# Swapping side chains on a nanobody against a DUF2158 protein

The target is a DUF2158 domain-containing protein from Pseudomonadaceae.

Target sequence: MHRFVEEKMAKVAPVPCDFILGDTVTVTNGYAVEIQGKKILGFVREIDPEFRPEAFIYLDWDCYWFPVSADKLKLEGRDLTI

Starting nanobody, numbered sequentially and not by an antibody scheme: QVQLAESGGGLVQPGGSLRLSCSASGGIDDDYGAGWYRQAPGKQRELVASIMNLPGIRTNYADSVKGRFTISRDNVEKRVYLEMNNLKPEDTAVYYCNAAVDFFPYWGQGTQVTVSS

Here is the predicted structure of the unmutated complex.
């Protein structure tokens, strides 16, 4: 995970986005289950307009290498001291 | 529901090759991510390779396998492969297929790969 973050993730979203690096979010999956306490690890470096252009946010989950869409997220908390 | 099944594991001599296959069943389309993880005895499970399901597909490899392993997929057959060449004793592990669909991780049961003289 740590090397993937350093090599593959951007610190700033490639499009306008309500979320920032280090935000804690709740994810709603396709079964309407809410999964709390997920941190934003980073963003994709570039949007592919032909494939999943809405899915540009990396989270701290088992498949951390697979980005998710902002519309599945709700902000839980933000650390303003950074 | 997505179900994953691995095949292609076995015993092989150092320097040998194996091809692992992961088949997906259920309502999976082309919009998914897939990965291969491995776990050796006494070690943590580690990501070996991943593939994003996009035209112009992005792949990632662990440094220990770069140049020796290749992840690929067949969209017609809904399969993901791991071609493993120049195998070494340290590649001995249980290999797990993994898929990311709608923020839900799916796992196969694992297939044993043993590299030994």
């Amino acid at each position: 995970m740590h090397r993937f973050v350093e090599e593959k993730m951007a610190k700033v979203a490639p499009v306008p986005c309500d979320f920032i690096l280090g935000d804690t979010v709740t994810v709603t999956n396709g079964y309407a289950v809410e999964i709390q306490g997920k941190k934003i690890l980073g963003f994709v470096r570039e949007i592919d307009p032909e494939f999943r252009p809405e899915a540009f946010i990396y989270l701290d989950w088992d498949c951390y290498w697979f980005p998710v869409s902002a519309d599945k997220l709700k902000l839980e908390g933000r650390d303003l001291t950074i | 529901q997505v179900q994953l099944a691995e095949s292609g594991g076995g015993l092989v001599q150092p320097g040998g090759s194996l091809r692992l296959s992961c088949s997906a069943s259920g309502g999976i389309d082309d919009d998914y991510g897939a990965g291969w993880y491995r776990q050796a005895p006494g070690k943590q499970r580690e990501l070996v390779a991943s593939i994003m399901n996009l035209p112009g597909i992005r792949t990632n490899y662990a440094d220990s396998v770069k140049g020796r392993f290749t992840i690929s997929r067949d969209n017609v057959e809904k399969r993901v492969y791991l071609e493993m060449n120049n195998l070494k004793p340290e590649d001995t592990a249980v290999y797990y297929c993994n898929a990311a669909v709608d923020f839900f991780p799916y796992w196969g049961q694992g297939t044993q790969v043993t590299v030994s003289s």

Every structure and every effect on binding described here was computed, and none was measured.

## 1. G33L

We began in the nanobody's CDR1, where G33 grazed the target's W65 and F66, and swapped it for leucine. The modelled interaction became much weaker, and the variant had no reliable pose. Glycine has no side chain and allows unusual backbone angles, so leucine may have crowded the aromatic pair or strained the loop. The starting design remained the incumbent.

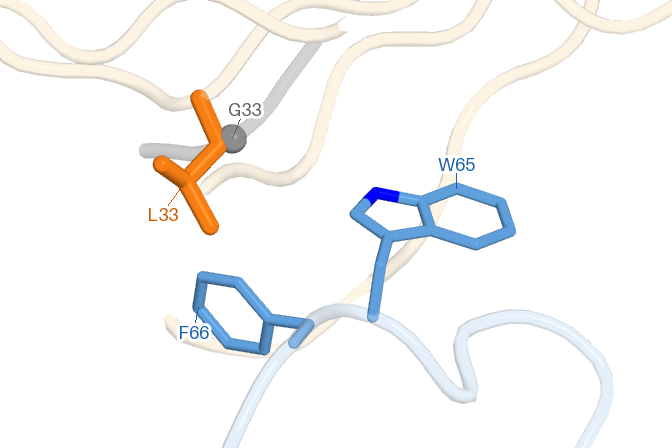
G33L beside the target's W65 and F66, with the old residue in gray, the new one in orange and target residues in blue. The close-ups each come from a single predicted structure, whose polar contacts are dashed; the text follows the consensus of the predictions, so the two can differ.

## 2. G35L

G35L placed leucine at another CDR1 glycine, this one in faint contact with the target's W65. The modelled interaction weakened, and the swap was dropped. No trustworthy pose emerged, but a plausible reading is that the tryptophan needs the space a glycine leaves open.

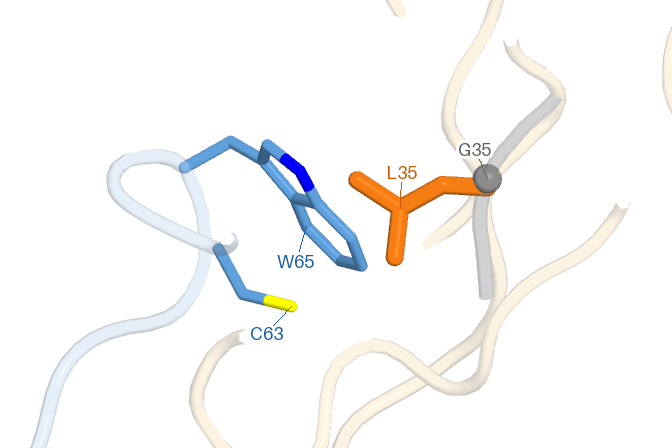
G35L laid onto the earlier design's pose, with the target's C63 and W65.

## 3. I51T

In CDR2, the nanobody's I51 only brushed the target's W65. I51T kept a branched side chain but made it smaller and more polar. This gave a stronger modelled interaction, and the variant became the incumbent.

T51 still hardly met W65, while elsewhere the nanobody's R58 gained a hydrogen bond to the backbone of the target's E46. The benefit may therefore have been indirect, through a small change in how CDR2 sat.

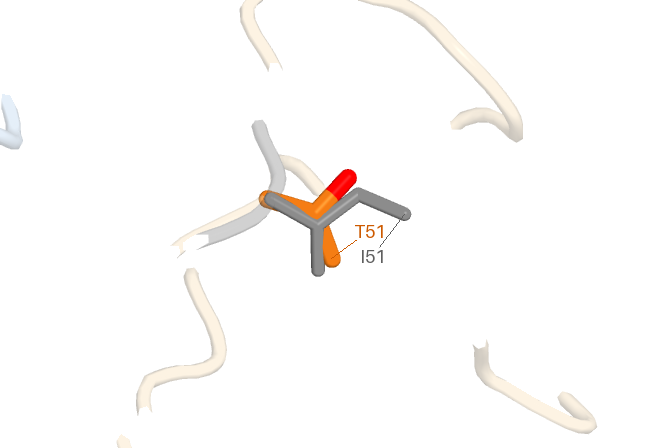
I51T, with no target residue near enough to be drawn.

## 4. L54I

L54, also in CDR2, had no consistent contact with the target, and L54I exchanged it for its isomer. The modelled interaction stayed about level, so the incumbent stood.

I54 packed against the target's F66, and the nanobody's L47 and I57 picked up the target's F4 and V44, respectively. However, the nanobody's R58 lost its hydrogen bond to the target's E46, and its D63 lost a salt bridge to the target's R3. Gains and losses may have cancelled.

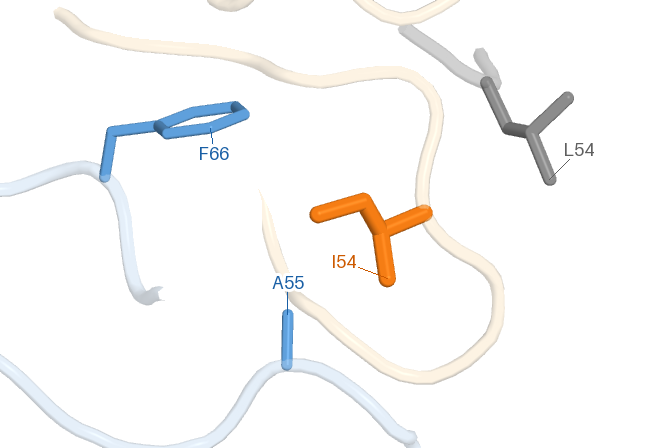
L54I with the target's A55 and F66, the old binder laid onto the new pose.

## 5. M52A

The nanobody's M52 lay in CDR2 against an aromatic cluster on the target, made of F51, W65 and F66. M52A cut it back to a methyl group. The modelled interaction hardly moved, and methionine stayed.

A52 kept only the F66 contact, while the nanobody's D31 now packed against the target's R52. Methionine's reach was apparently dispensable, or was made up for elsewhere.

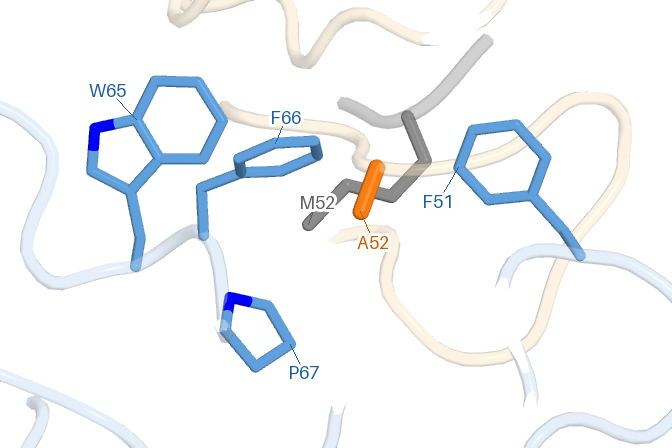
M52A with the target's F51, W65, F66 and P67.

## 6. G33Y

G33Y put tyrosine at the CDR1 glycine that skimmed the target's W65 and F66. A far weaker modelled interaction followed, with no dependable pose, and the incumbent was retained. Aromatic rings often stack well together, but they need room, and tyrosine seemed to fit here no better than leucine.

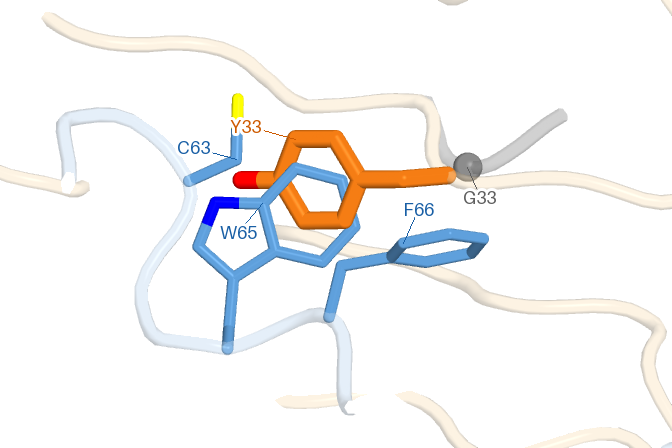
G33Y laid onto the earlier design's pose, with the target's C63, W65 and F66.

## 7. S50D

S50 in the nanobody's CDR2 rested against the target's W65. S50D replaced its small, neutral side chain with a negatively charged one. The modelled interaction weakened sharply, and serine was kept.

The variant could not be placed on the target with confidence. Pressing a carboxylate against a tryptophan probably meant stripping away its water without offering a compensating charge.

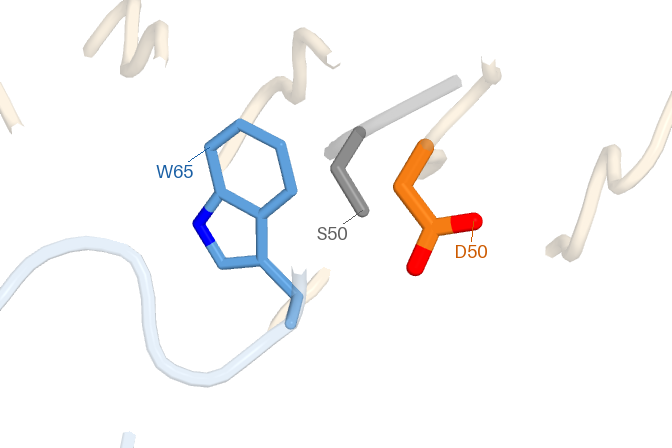
S50D beside the target's W65.

## 8. G35R

G35R brought a long, positively charged side chain to the CDR1 glycine that lightly touched the target's W65. The modelled interaction was much weaker, no convincing pose was found, and the swap was discarded.

Arginine can lie favorably on a tryptophan ring, but both it and leucine had now set the design back at this position. That suggests a shortage of space, perhaps made worse by burying a charge.

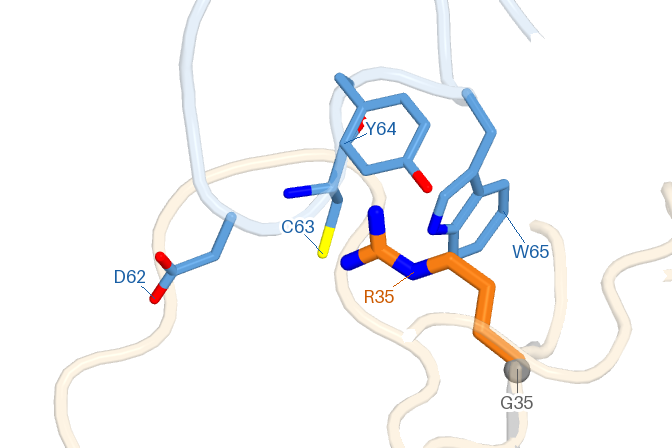
G35R laid onto the earlier design's pose, with the target's D62, C63, Y64 and W65.

## 9. F104P

In CDR3, the nanobody's F104 packed against Y31, a loop residue of the target. F104P exchanged it for proline. The result was a far weaker modelled interaction, and the incumbent held.

There was no reliable pose to inspect. Proline removes the aromatic ring and also restricts the backbone, and either change could have unsettled the loop's fit.

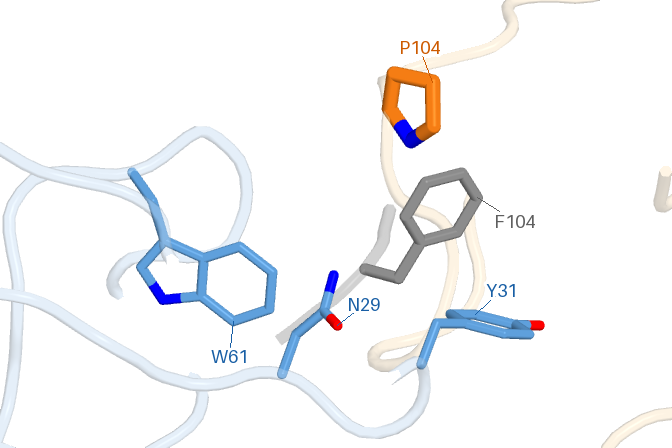
F104P laid onto the earlier design's pose, with the target's N29, Y31 and W61.

## 10. D31F

The nanobody's D31, in CDR1, had formed a salt bridge with the target's R52 in the starting design, though it only grazed that residue in the incumbent. D31F made it large and hydrophobic. The modelled interaction lost much of its strength, so aspartate remained.

No credible pose survived. An acid may suit the neighborhood of that arginine, or phenylalanine may have disturbed CDR1, but so faint a contact does not explain the size of the loss.

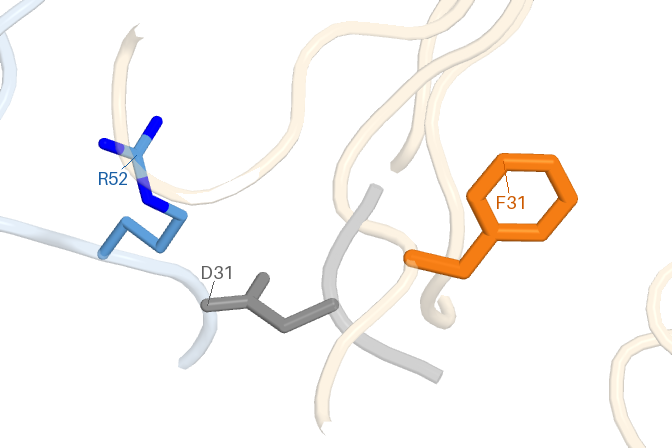
D31F near the target's R52.

## 11. F103L

F103 in the nanobody's CDR3 covered a largely hydrophobic patch formed by the target's V27, N29, I35, K38, L59, W61 and V68. F103L substituted a smaller side chain with no ring. The modelled interaction was essentially unchanged, and the swap was not carried forward.

L103 kept the target's N29, W61 and V68, gave up the rest, and reached F66 and K72. The nanobody's Y37 gained packing with the target's Y64 and W65, as did its N60 with the target's K8. Meanwhile, the nanobody's D63 lost its salt bridge to the target's R3, and its A100 came away from the target's W65. The patch seemed to accept either hydrophobic residue, with some resettling around it.

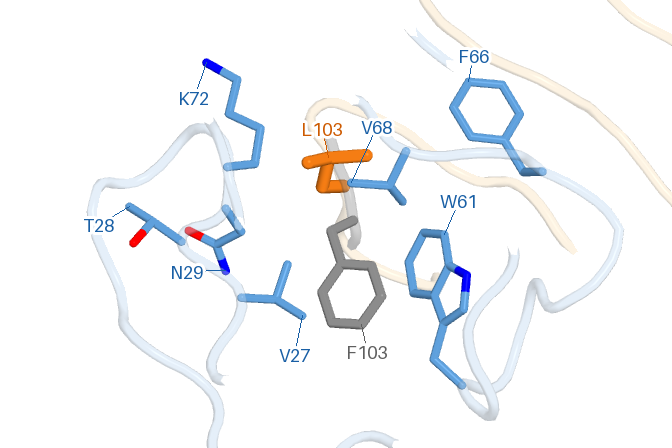
F103L with the target's V27, T28, N29, W61, F66, V68 and K72.

## 12. Y32S

Y32, in the nanobody's CDR1, made only glancing contact with the target's F66. Y32S removed the ring and left a small polar side chain. The modelled interaction fell off steeply, no pose could be trusted, and tyrosine was retained. Its slight contact does not account for this, so the ring may have been supporting the nanobody's own loops.

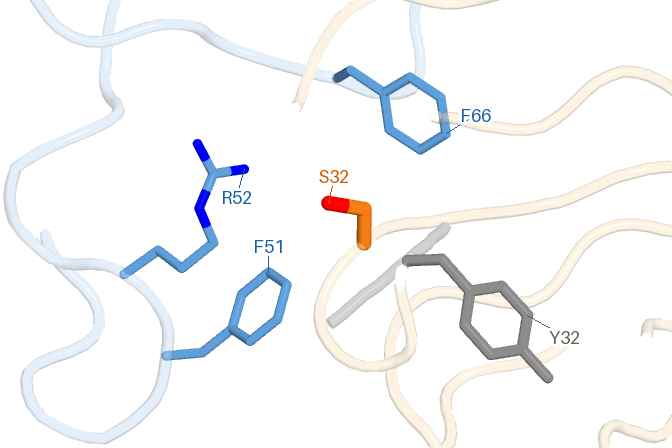
Y32S with the target's F51, R52 and F66.

## 13. F104Y

F104Y added a hydroxyl to the CDR3 ring that lay against the target's Y31. The modelled interaction grew stronger, and this variant took over as the incumbent.

Y104 still packed against the target's Y31, while the nanobody's P105 lost contact with the target's D62. These contacts do not explain the gain. Unlike proline, tyrosine preserved the ring, and its hydroxyl may have suited a partly exposed position.

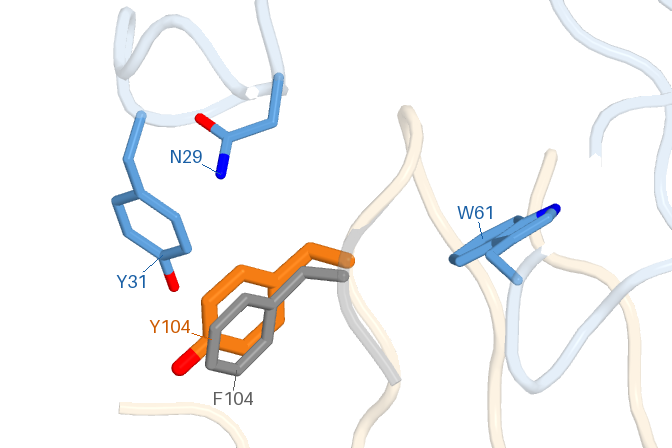
F104Y with the target's N29, Y31 and W61.

## 14. V101L

V101, also in CDR3, just brushed the target's F66. V101L lengthened it by a carbon and moved the branch away from the backbone. The modelled interaction strengthened, giving a new incumbent that carried I51T+F104Y+V101L.

L101 still had little contact with F66, but the neighboring A100 of the nanobody gained packing against the target's W61. Leucine may have helped the loop settle more closely onto the target.

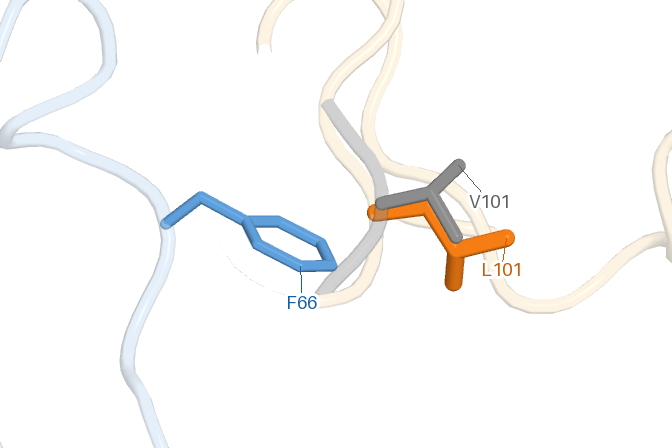
V101L beside the target's F66.

## 15. G33F

G33F introduced phenylalanine where the CDR1 glycine lightly met the target's W65 and F66. Compared with the incumbent, the modelled interaction was far weaker, and glycine stayed. Again there was no dependable pose. Since phenylalanine lacks tyrosine's hydroxyl, that group was unlikely to have been the main trouble with G33Y.

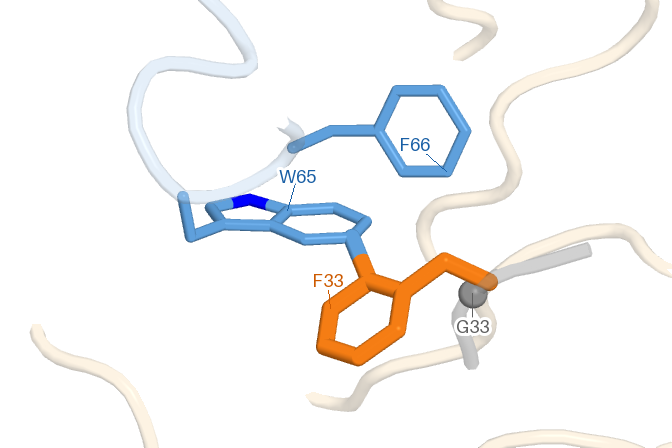
G33F with the target's W65 and F66.

## 16. M52Y

M52Y put a rigid ring in place of the flexible CDR2 methionine that lay against the target's F51, W65 and F66. It produced a much weaker modelled interaction and was set aside.

Y52 packed against the target's F51, F66 and P67, but no longer against W65. Alanine had also given up W65 with little effect, so that loss alone is a poor explanation. More likely, this spot tolerated a smaller side chain but struggled to accommodate a broad, stiff one.

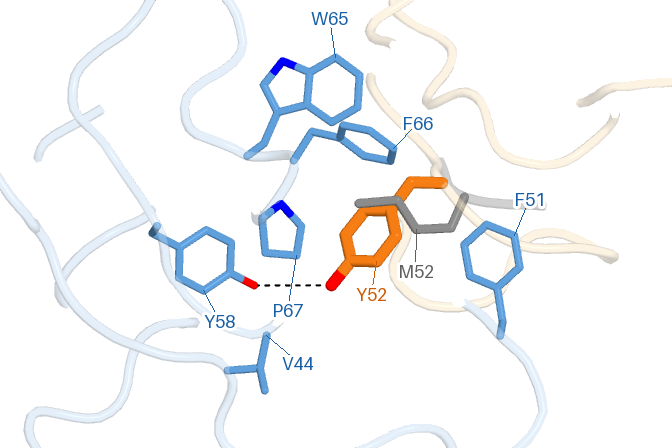
M52Y with the target's V44, F51, Y58, W65, F66 and P67.

## 17. G33W

G33W placed the largest side chain at the CDR1 glycine bordering the target's W65 and F66. The modelled interaction became far weaker, with no reliable pose, and the incumbent stood. Leucine, tyrosine, phenylalanine and tryptophan had all behaved alike, which points to tight space or a backbone that needs glycine. Small replacements went untested.

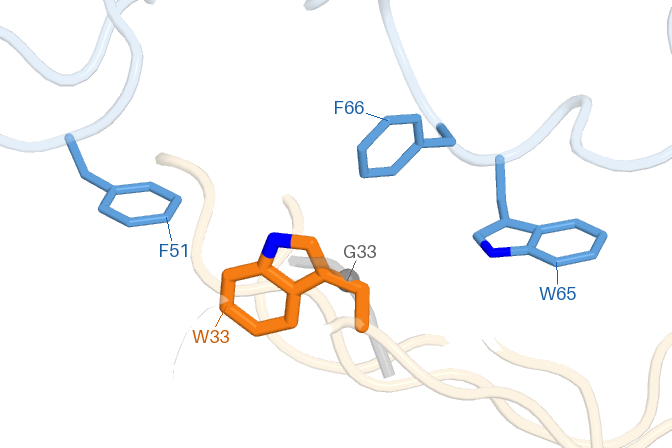
G33W with the target's F51, W65 and F66.

## 18. T59E

The nanobody's T59, in CDR2, was in marginal contact with K8 on a helix of the target. T59E placed a negative charge near that lysine. The modelled interaction showed no clear change, and threonine was kept.

E59 remained at the fringe of K8 and formed no salt bridge. Opposite charges probably add little when both can stay surrounded by water.

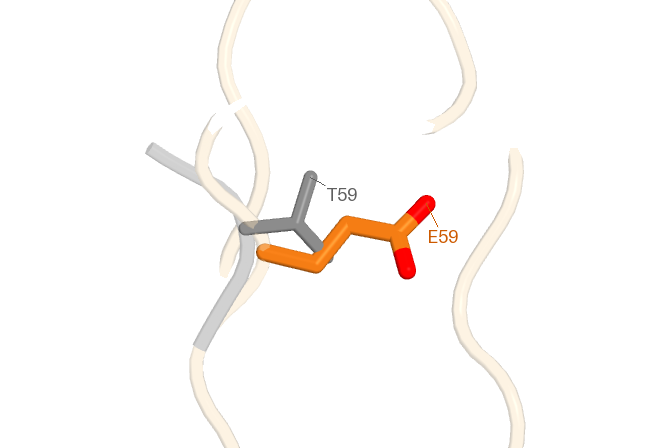
T59E, with no target residue near enough to be drawn.

## What this target wants from a binder

The best design carried I51T+F104Y+V101L. Its modelled interaction was much stronger than that of the starting nanobody, although the predicted interface was only moderately certain.

Final sequence: QVQLAESGGGLVQPGGSLRLSCSASGGIDDDYGAGWYRQAPGKQRELVASTMNLPGIRTNYADSVKGRFTISRDNVEKRVYLEMNNLKPEDTAVYYCNAALDFYPYWGQGTQVTVSS

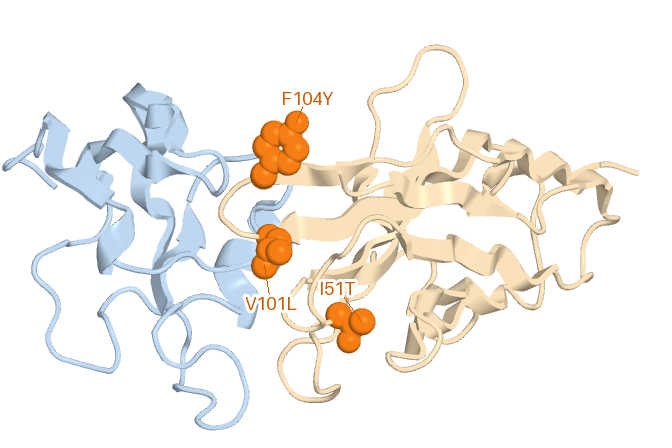
The whole final complex, with the target in pale blue, the binder in pale orange and the side chains that differ from the start as orange spheres.

The predictions favored a close fit around the target's loop from W61 to F66. The target's W65 was surrounded by the nanobody's Y37, L47, S50, M52 and A100, with Y37 hydrogen bonding to both that tryptophan and the backbone of the target's D62. Nearby, the nanobody did best with glycine at 33 and 35, neutral serine at 50, and methionine or alanine at 52.

In CDR3, the predictions favored a hydrophobic residue at 103, either phenylalanine or leucine, against the target's N29 and W61. They preferred tyrosine at 104, facing the target's Y31. Leucine at 101 and, in CDR2, threonine at 51 helped despite little direct contact.

Polar contacts completed the final model. The nanobody's R58 bonded to the backbone of the target's E46, its N60 to the target's K8, and its Y106 to the target's Y31. Its D102 paired backbone to backbone with the target's G30, and its D63 formed a salt bridge with the target's R3. None of these nanobody residues was swapped, so their individual worth remained untested.

The predictions argued against bulk at nanobody positions 33 and 35, aspartate at 50, tyrosine at 52 and proline at 104. They also favored keeping the nanobody's D31 and Y32, whose replacement was costly even though they had only light contact with the target at the time.